Editing a nanobody against the copper chaperone PCu(A)C

The surface this nanobody covers is built from beta strands and the loops beside them. The strands offer nonpolar side chains, a glutamate and backbone groups available for hydrogen bonding, while a proline-rich loop runs alongside. The protein is the copper chaperone PCu(A)C from Nocardioidaceae, and the sequence here may be just one domain of it.

Target: MKAVLLLADAAEVTNGKVSSLGAGWSVTATPTPPMALVAVIDVPWDQTNQKHQLVIELRDADGRAVSFQRGPEGQPLPALHVEAEFEVGRPPGVPAGTPMRHQLAIALAGGVPLAAGEKYEFHLTIDGEDMDSWLATFLVRP

Starting nanobody: QVQLVETGGGLVQPGGSLRLSCTASGFTFSKNGMTWYRQAPGKQRELVAVIWNVPSATNYTDSVRGRFTISRDNTKNMVYLQMNSLKPEDTAVYYCNVYGSDSWGQGTQVTVSS

Computed backbone of the complex, before any changes:
Amino acid sequence: MKAVLLLADAAEVTNGKVSSLGAGWSVTATPTPPMALVAVIDVPWDQTNQKHQLVIELRDADGRAVSFQRGPEGQPLPALHVEAEFEVGRPPGVPAGTPMRHQLAIALAGGVPLAAGEKYEFHLTIDGEDMDSWLATFLVRP
Amino acid sequence: QVQLVETGGGLVQPGGSLRLSCTASGFTFSKNGMTWYRQAPGKQRELVAVIWNVPSATNYTDSVRGRFTISRDNTKNMVYLQMNSLKPEDTAVYYCNVYGSDSWGQGTQVTVSS
Repeated sequence: MKAVLLLADAAEVTNGKVSSLGAGWSVTATPTPPMALVAVIDVPWDQTNQKHQLVIELRDADGRAVSFQRGPEGQPLPALHVEAEFEVGRPPGVPAGTPMRHQLAIALAGGVPLAAGEKYEFHLTIDGEDMDSWLATFLVRP
Repeated sequence: QVQLVETGGGLVQPGGSLRLSCTASGFTFSKNGMTWYRQAPGKQRELVAVIWNVPSATNYTDSVRGRFTISRDNTKNMVYLQMNSLKPEDTAVYYCNVYGSDSWGQGTQVTVSS
């Protein structure tokens, strides 16, 4: 599969297309503002009409999963770990061998207390495989 | 103001099932992730499950994975937790919340006891 993972200020998928505002940033504040994850995945024809699994996970500079176990009032926060199932079909009139596209836009609430001056990355795996080109890396301002 | 109302708790035997419901208001429901938490007596509140604005995008704490299913209905501003194969250690007050919020409802009591 081929994929792109991007960071945006906001995004949604409507009518099979991504609409986004402020896509492609690589520097942010802490606590984080509201943001969105945008994934665009090209599924090869021979992998259409079957279910696939994706995972998106936030990792620190050492490659460790980032977990915010407690918020400011001691409440647990979800890990930034998204699991999703997807499948793309074969529309009528599309020639065999044509890759089919899947789009995903995940809205993430703001207020995540990332460490200032540190680098983070969102890591995408599809069916347990990953690629360096699927990373979305960013810096939190000092 | 975020408002959350949990229902569907009760007393159930081990191996049983319950379906919790949460009605949410005071925010744009369809654009926000939703969570279920639980708190046992004398324990801190812990995460159970999360569902993002995309209903197929979920995550679960390891102790409930494969037994609990989170879901949502954006037309009714509701989130659900289907709890199957219940165990005594699932006994807690269950709370829903909008992802990242500090506002809490009263919760709903789940008691799993033979």

Nothing here was tested at the bench: all structures and effects on binding are a model's predictions. Residues are numbered sequentially along each chain, without an antibody numbering scheme.

At the outset, the binder's CDR2 loop lies against the strands, while its framework and CDR3 meet the proline-rich loop. Each mutant is made from, and compared with, the best design so far.

Mutant 1. S56E changes a CDR2 serine that only grazes the target's Glu83, Ala84 and Glu85. For this binder, the edit is predicted to be binding-neutral. Glu56 brushes the same residues plus Leu104, perhaps too lightly for its charge to matter, even near the target's glutamates. Ser56 stays.

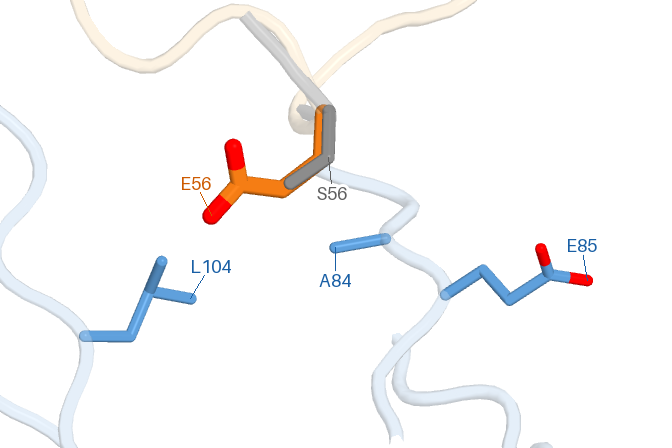
S56E near the target's Ala84, Glu85 and Leu104, with the old side chain in gray, the new one in orange and target residues in blue. In every panel, a dashed line is a polar contact in that particular model; some don't hold up in repeat predictions, and the text doesn't count them.

Mutant 2. S101A removes the hydroxyl from a CDR3 serine that has no steady hold on the target. In this model, the edit appears to leave the binder no better or worse at binding. Ala101 only skims the target's Arg70, so there seems little to gain or lose. The edit is dropped.

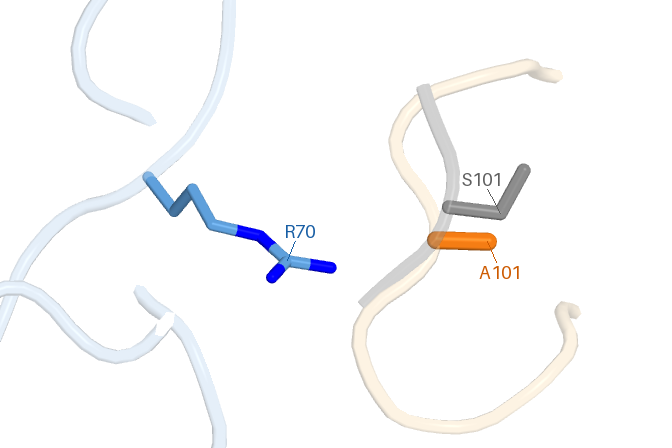
S101A beside the target's Arg70.

Mutant 3. V54D puts a negative charge in CDR2, where valine packs against the target's Leu104 and Ile106. Were the binder to take on this edit, the predicted result would be an improvement in binding. Asp54 keeps the Leu104 contact, gives up Ile106 and forms no salt bridge, so the contacts don't explain the gain. This becomes the best design so far.

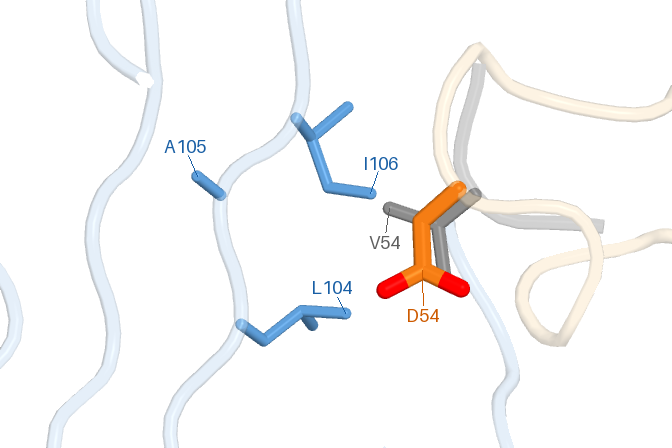
V54D with the target's Leu104, Ala105 and Ile106.

Mutant 4. Let's talk about D54H, which trades that aspartate, resting on the target's Leu104, for an imidazole ring. It is expected to hurt binding. His54 still sits against Leu104, which suggests that the lost charge or the bulkier shape matters more than simply making contact. Asp54 stays.

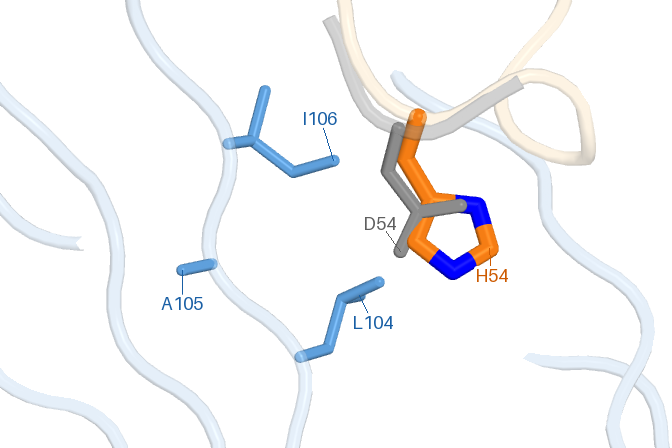
D54H with the target's Leu104, Ala105 and Ile106.

Mutant 5. G33A and D54E come together. Gly33, in CDR1, has no lasting target contact, and Asp54 leans on the target's Leu104. The likely effect of the pair is that predicted binding gets stronger. Ala33 makes no steady contact either, but Glu54 reaches both Leu104 and Ile106. Elsewhere, the binder's Tyr37 picks up the target's Gln75, and its Asp102 picks up Pro72. Glutamate's extra methylene may restore nonpolar packing while keeping the charge, and alanine may stiffen the backbone, but the credit can't be divided. Both edits are carried forward.

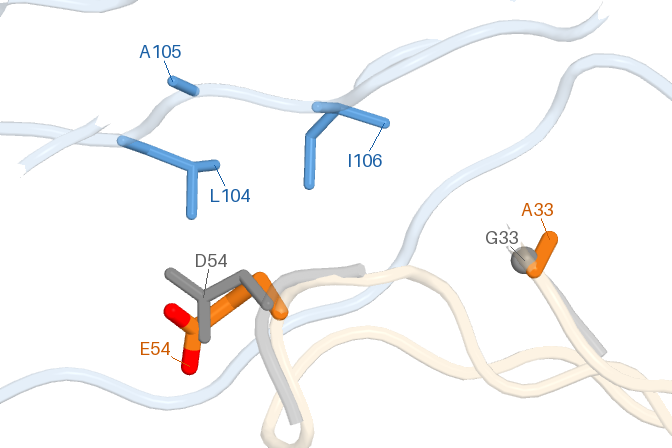
D54E and G33A, shown with the target's Leu104, Ala105 and Ile106.

Mutant 6. K31I and N53L swap polar side chains for greasy ones. Lys31, in CDR1, is at the fringe of the target's Glu12 and Ala107. Asn53, in CDR2, hydrogen-bonds to the backbone of Ala105 and Ala107 and packs against Ile106 and Ala107. For this binder, the pair is predicted to hinder binding severely. The model can no longer place the nanobody with confidence. Leucine's side chain cannot make asparagine's hydrogen bonds, a plausible cause, though K31I may contribute. Neither edit is kept.

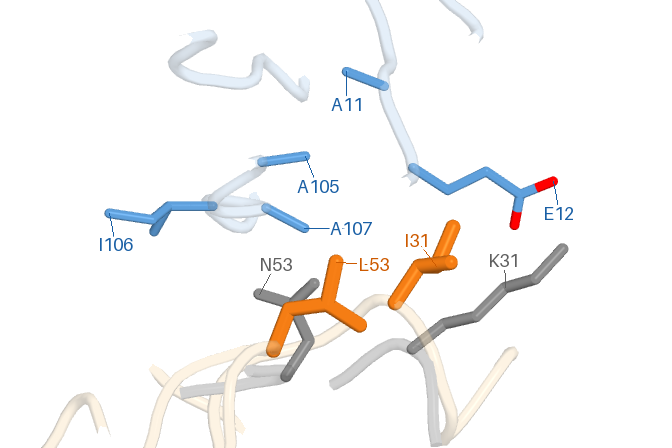
N53L and K31I, shown with the target's Glu12, Ala105, Ile106 and Ala107.

Mutant 7. S101N revisits the CDR3 serine, whose backbone now hydrogen-bonds to the target's Gln75. In this model, the edit appears to leave binding about where it was. Asn101 makes the same bond, and a backbone bond presumably cares little which small side chain comes with it. Ser101 remains.

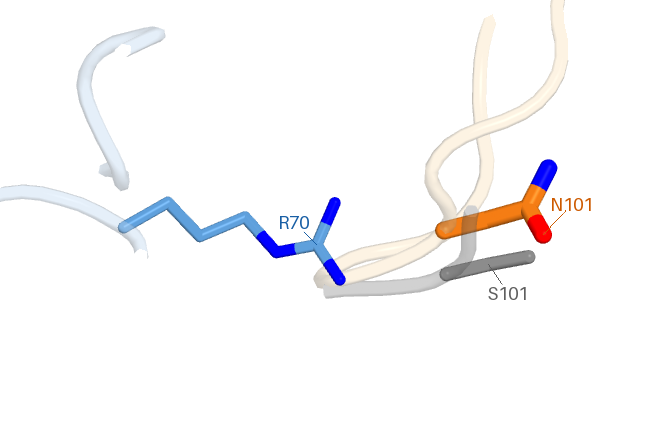
S101N near the target's Arg70.

Mutant 8. T35S takes a methyl group from a CDR1 threonine that rests on the target's Pro78. Were the binder to adopt it, the expected result would be a loss of binding. Ser35 has no steady contact. The binder's Tyr37 also loses its packing on Gln75 and its bond to the Pro76 backbone, and its Tyr99 leaves Ala109. That methyl may help seat the proline-rich loop for the residues around it. Thr35 stays.

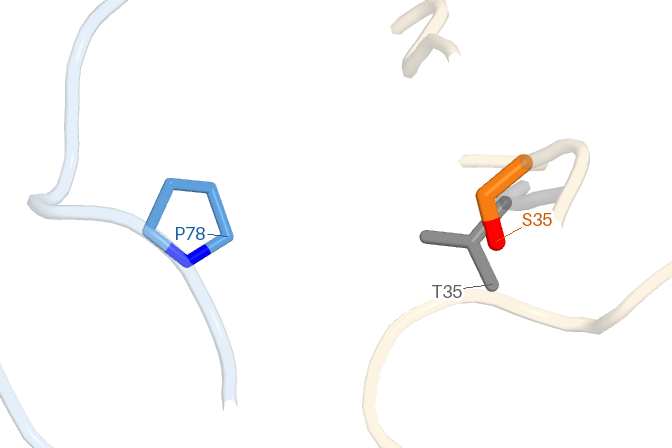
T35S next to the target's Pro78.

Mutant 9. Let's talk about W52V and N53S, which shrink neighbors in CDR2. Trp52 lies against the target's Val82, Ile106 and Leu108, while Asn53 bonds to the backbone of Ala105 and Ala107 and packs on Ile106 and Ala107. The pair is predicted to hurt binding badly. No reliable binding arrangement emerges. Valine probably covers too little of the nonpolar patch, and serine may be too short for asparagine's bonds, but either edit or both could be responsible. Both are discarded.

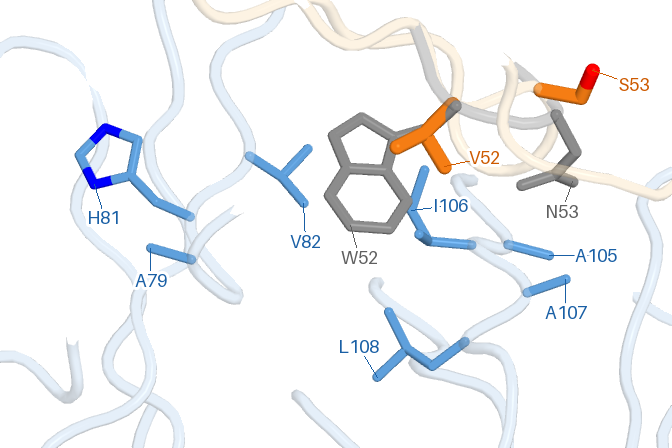
W52V and N53S, with the mutant laid onto the earlier design's pose near the target's Val82, Ala105, Ile106, Ala107 and Leu108.

Mutant 10. T58I replaces a CDR2 threonine that shares a backbone-to-backbone hydrogen bond with the target's Glu83. The likely effect is that modelled binding gets much weaker. The bond survives with Ile58, but the binder's Tyr37 loses the target's Gln75 and its Leu47 loses Pro78. A larger side chain without a hydroxyl may shift how the nanobody sits, though the local contacts don't account for so large a drop. Thr58 is retained.

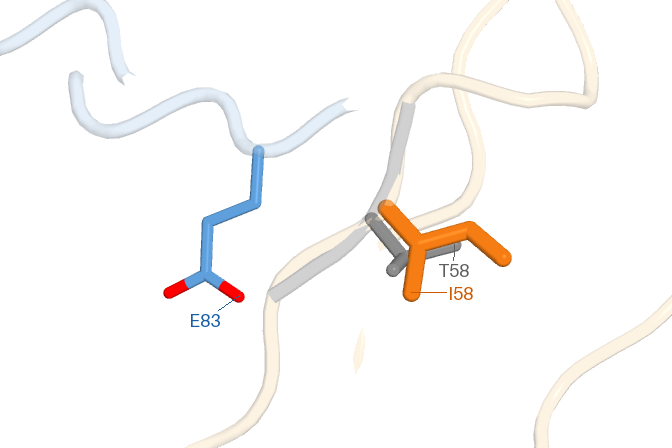
T58I beside the target's Glu83.

Mutant 11. Y99F removes the hydroxyl from a CDR3 tyrosine that bonds to the backbone of the target's Pro78 and packs against Pro78 and Ala109. For this binder, the edit is computed to be binding-neutral. Phe99 loses the bond but holds both packing contacts and adds Leu80, while the binder's Asp102 slips off Pro72. The ring, it seems, does most of the work. Tyr99 stays.

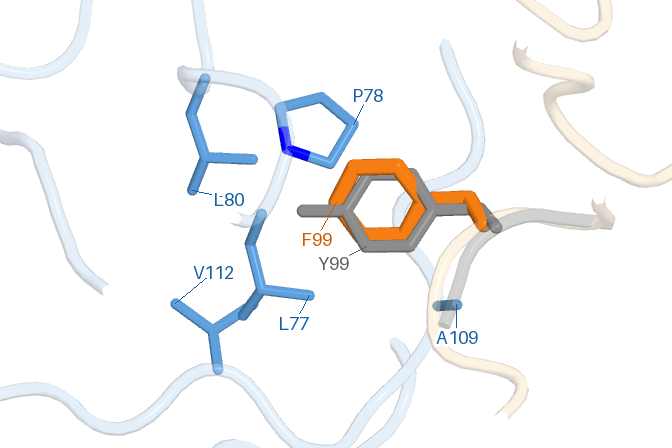
Y99F among the target's Pro78, Leu80 and Ala109.

Mutant 12. E54Y puts an aromatic ring where glutamate lies on the target's Leu104 and Ile106. In this model, the edit appears to leave the binder far worse at binding. Tyr54 packs against Ala84 and Leu104 and hydrogen-bonds to the target's His102. However, the binder's Asn53 loses its Ala105 bond and Ile106 contact, and its Tyr37 loses Gln75. As with histidine, a ring in place of an acid seems a poor fit, here perhaps because it nudges Asn53 off the strand. Glu54 stays.

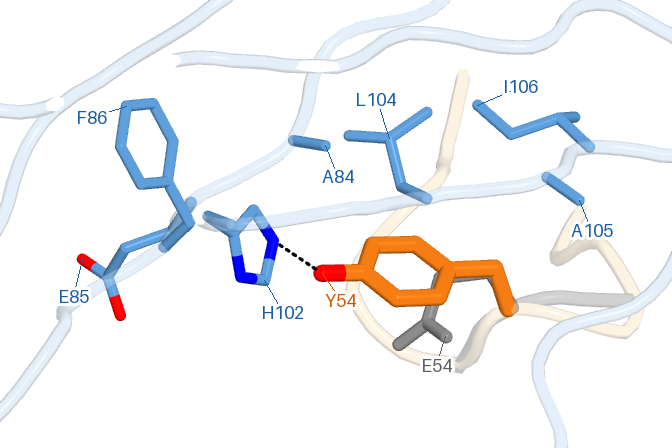
E54Y with the target's Ala84, His102, Leu104, Ala105 and Ile106.

Mutant 13. G100M adds a long, flexible side chain to CDR3, where glycine hardly meets the target's Pro72 and Leu77. Were the binder to take on this edit, the predicted result would be better binding. Met100 packs against Leu77 and Gly111, and its backbone bonds to Arg70. The binder's Trp52 gains a bond to the His81 backbone, its Asp102 moves from Pro72 to Arg70, and its Tyr37 stops packing on Pro76. Methionine probably covers nonpolar surface that glycine left bare. This is now the best design so far.

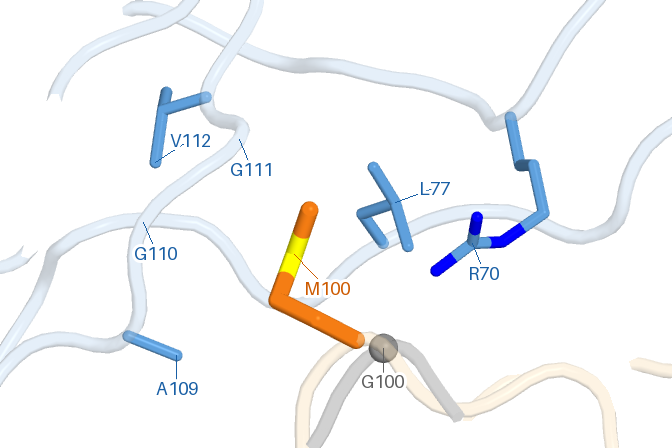
G100M with the target's Arg70, Leu77 and Gly111.

Mutant 14. Let's talk about T28D, at a CDR1 threonine with no steady target contact. It isn't expected to change binding. Asp28 stays clear of the target too, so its charge presumably just faces solvent. The edit is left behind.

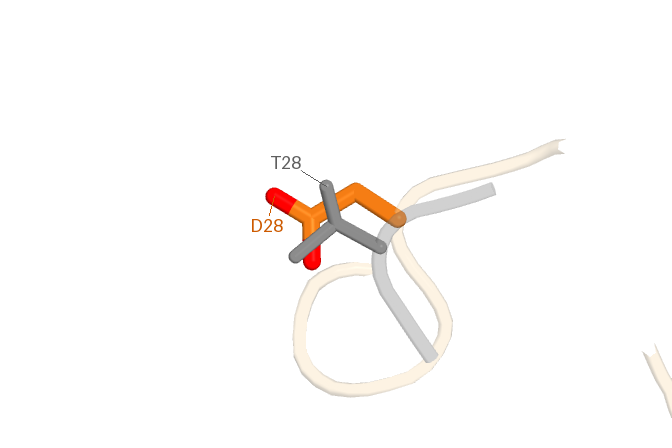
T28D, with no target residue close enough to be drawn.

Mutant 15. Y99R substitutes a positively charged chain for the tyrosine, which now lies against the target's Pro78, Leu80 and Ala109 and bonds to the Pro78 backbone. The likely effect is that computed binding gets far weaker. Arg99 merely brushes Ala109. The binder's Tyr37 and Trp52 lose their bonds to the target's backbone, and its Val50 leaves Pro78. New packing by the binder's Tyr37 on Pro76 and Gln44 on Arg70 and Gly74 doesn't compensate. Since phenylalanine is tolerated, losing the ring or bringing charge to this nonpolar spot is the probable cause. Tyr99 is kept.

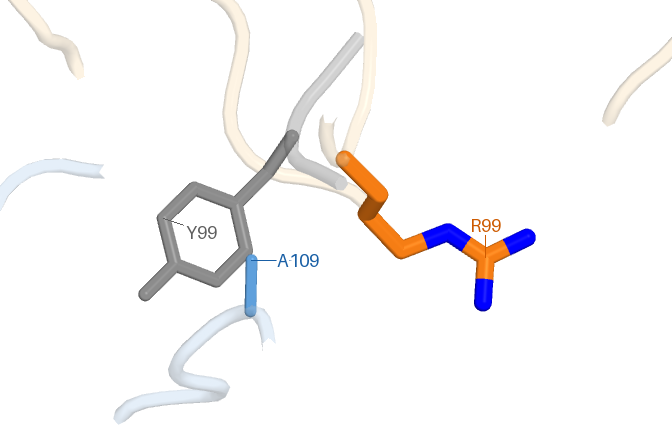
Y99R near the target's Ala109, with the old binder laid onto the new pose.

Mutant 16. M100L offers a branched replacement for the methionine that covers the target's Leu77 and Gly111 and bonds through its backbone to Arg70. For this binder, the edit is predicted to make no real difference. Leu100 keeps all of this and adds Ala109, suggesting that nonpolar bulk matters more than exact shape. Met100 stays.

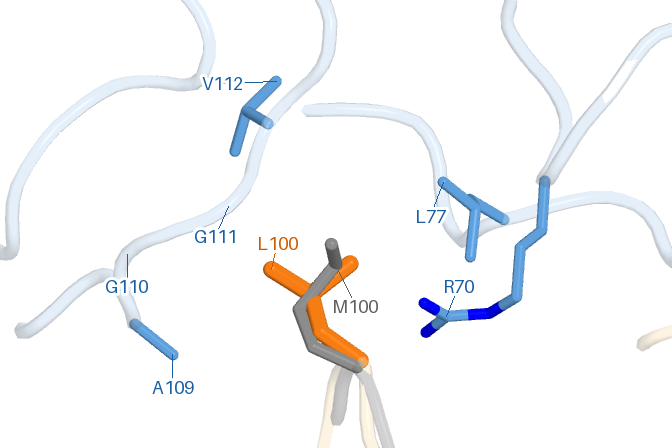
M100L with the target's Arg70, Leu77, Ala109 and Gly111.

The best design overall is mutant 13, which differs from the start by G33A, V54E and G100M. It is predicted to bind far better than the starting nanobody, though the model is only moderately confident of its interface.

Final nanobody: QVQLVETGGGLVQPGGSLRLSCTASGFTFSKNAMTWYRQAPGKQRELVAVIWNEPSATNYTDSVRGRFTISRDNTKNMVYLQMNSLKPEDTAVYYCNVYMSDSWGQGTQVTVSS

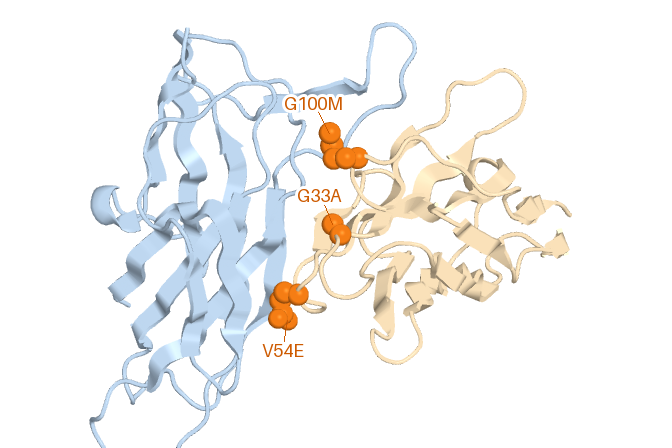
The final complex, with the target in pale blue, the binder in pale orange and the side chains that differ from the start as orange spheres.

So what does this target want? Along its strands, the predictions favor the binder's Trp52 over the patch of Leu80, Val82, Ile106 and Leu108, and its Asn53 bonded to the backbone of Ala105 and Ala107, though neither was edited alone. They favor an acid at binder position 54, beside the target's Leu104, with glutamate in the company of Ala33 doing best. Near the target's Glu83, they prefer the binder's Thr58 to isoleucine.

Around the target's Pro78, the predictions favor threonine over serine at binder position 35 and tyrosine or phenylalanine at 99. Position 100 does well with methionine or leucine against the target's Leu77 and Gly111. The framework's Tyr37, Leu47, Arg65 and Trp104 also hold the target but were never varied, while binder positions 28, 56 and 101 are indifferent to the edits tried. The predictions argue against histidine or tyrosine at 54, arginine at 99, and the paired edits that remove Asn53.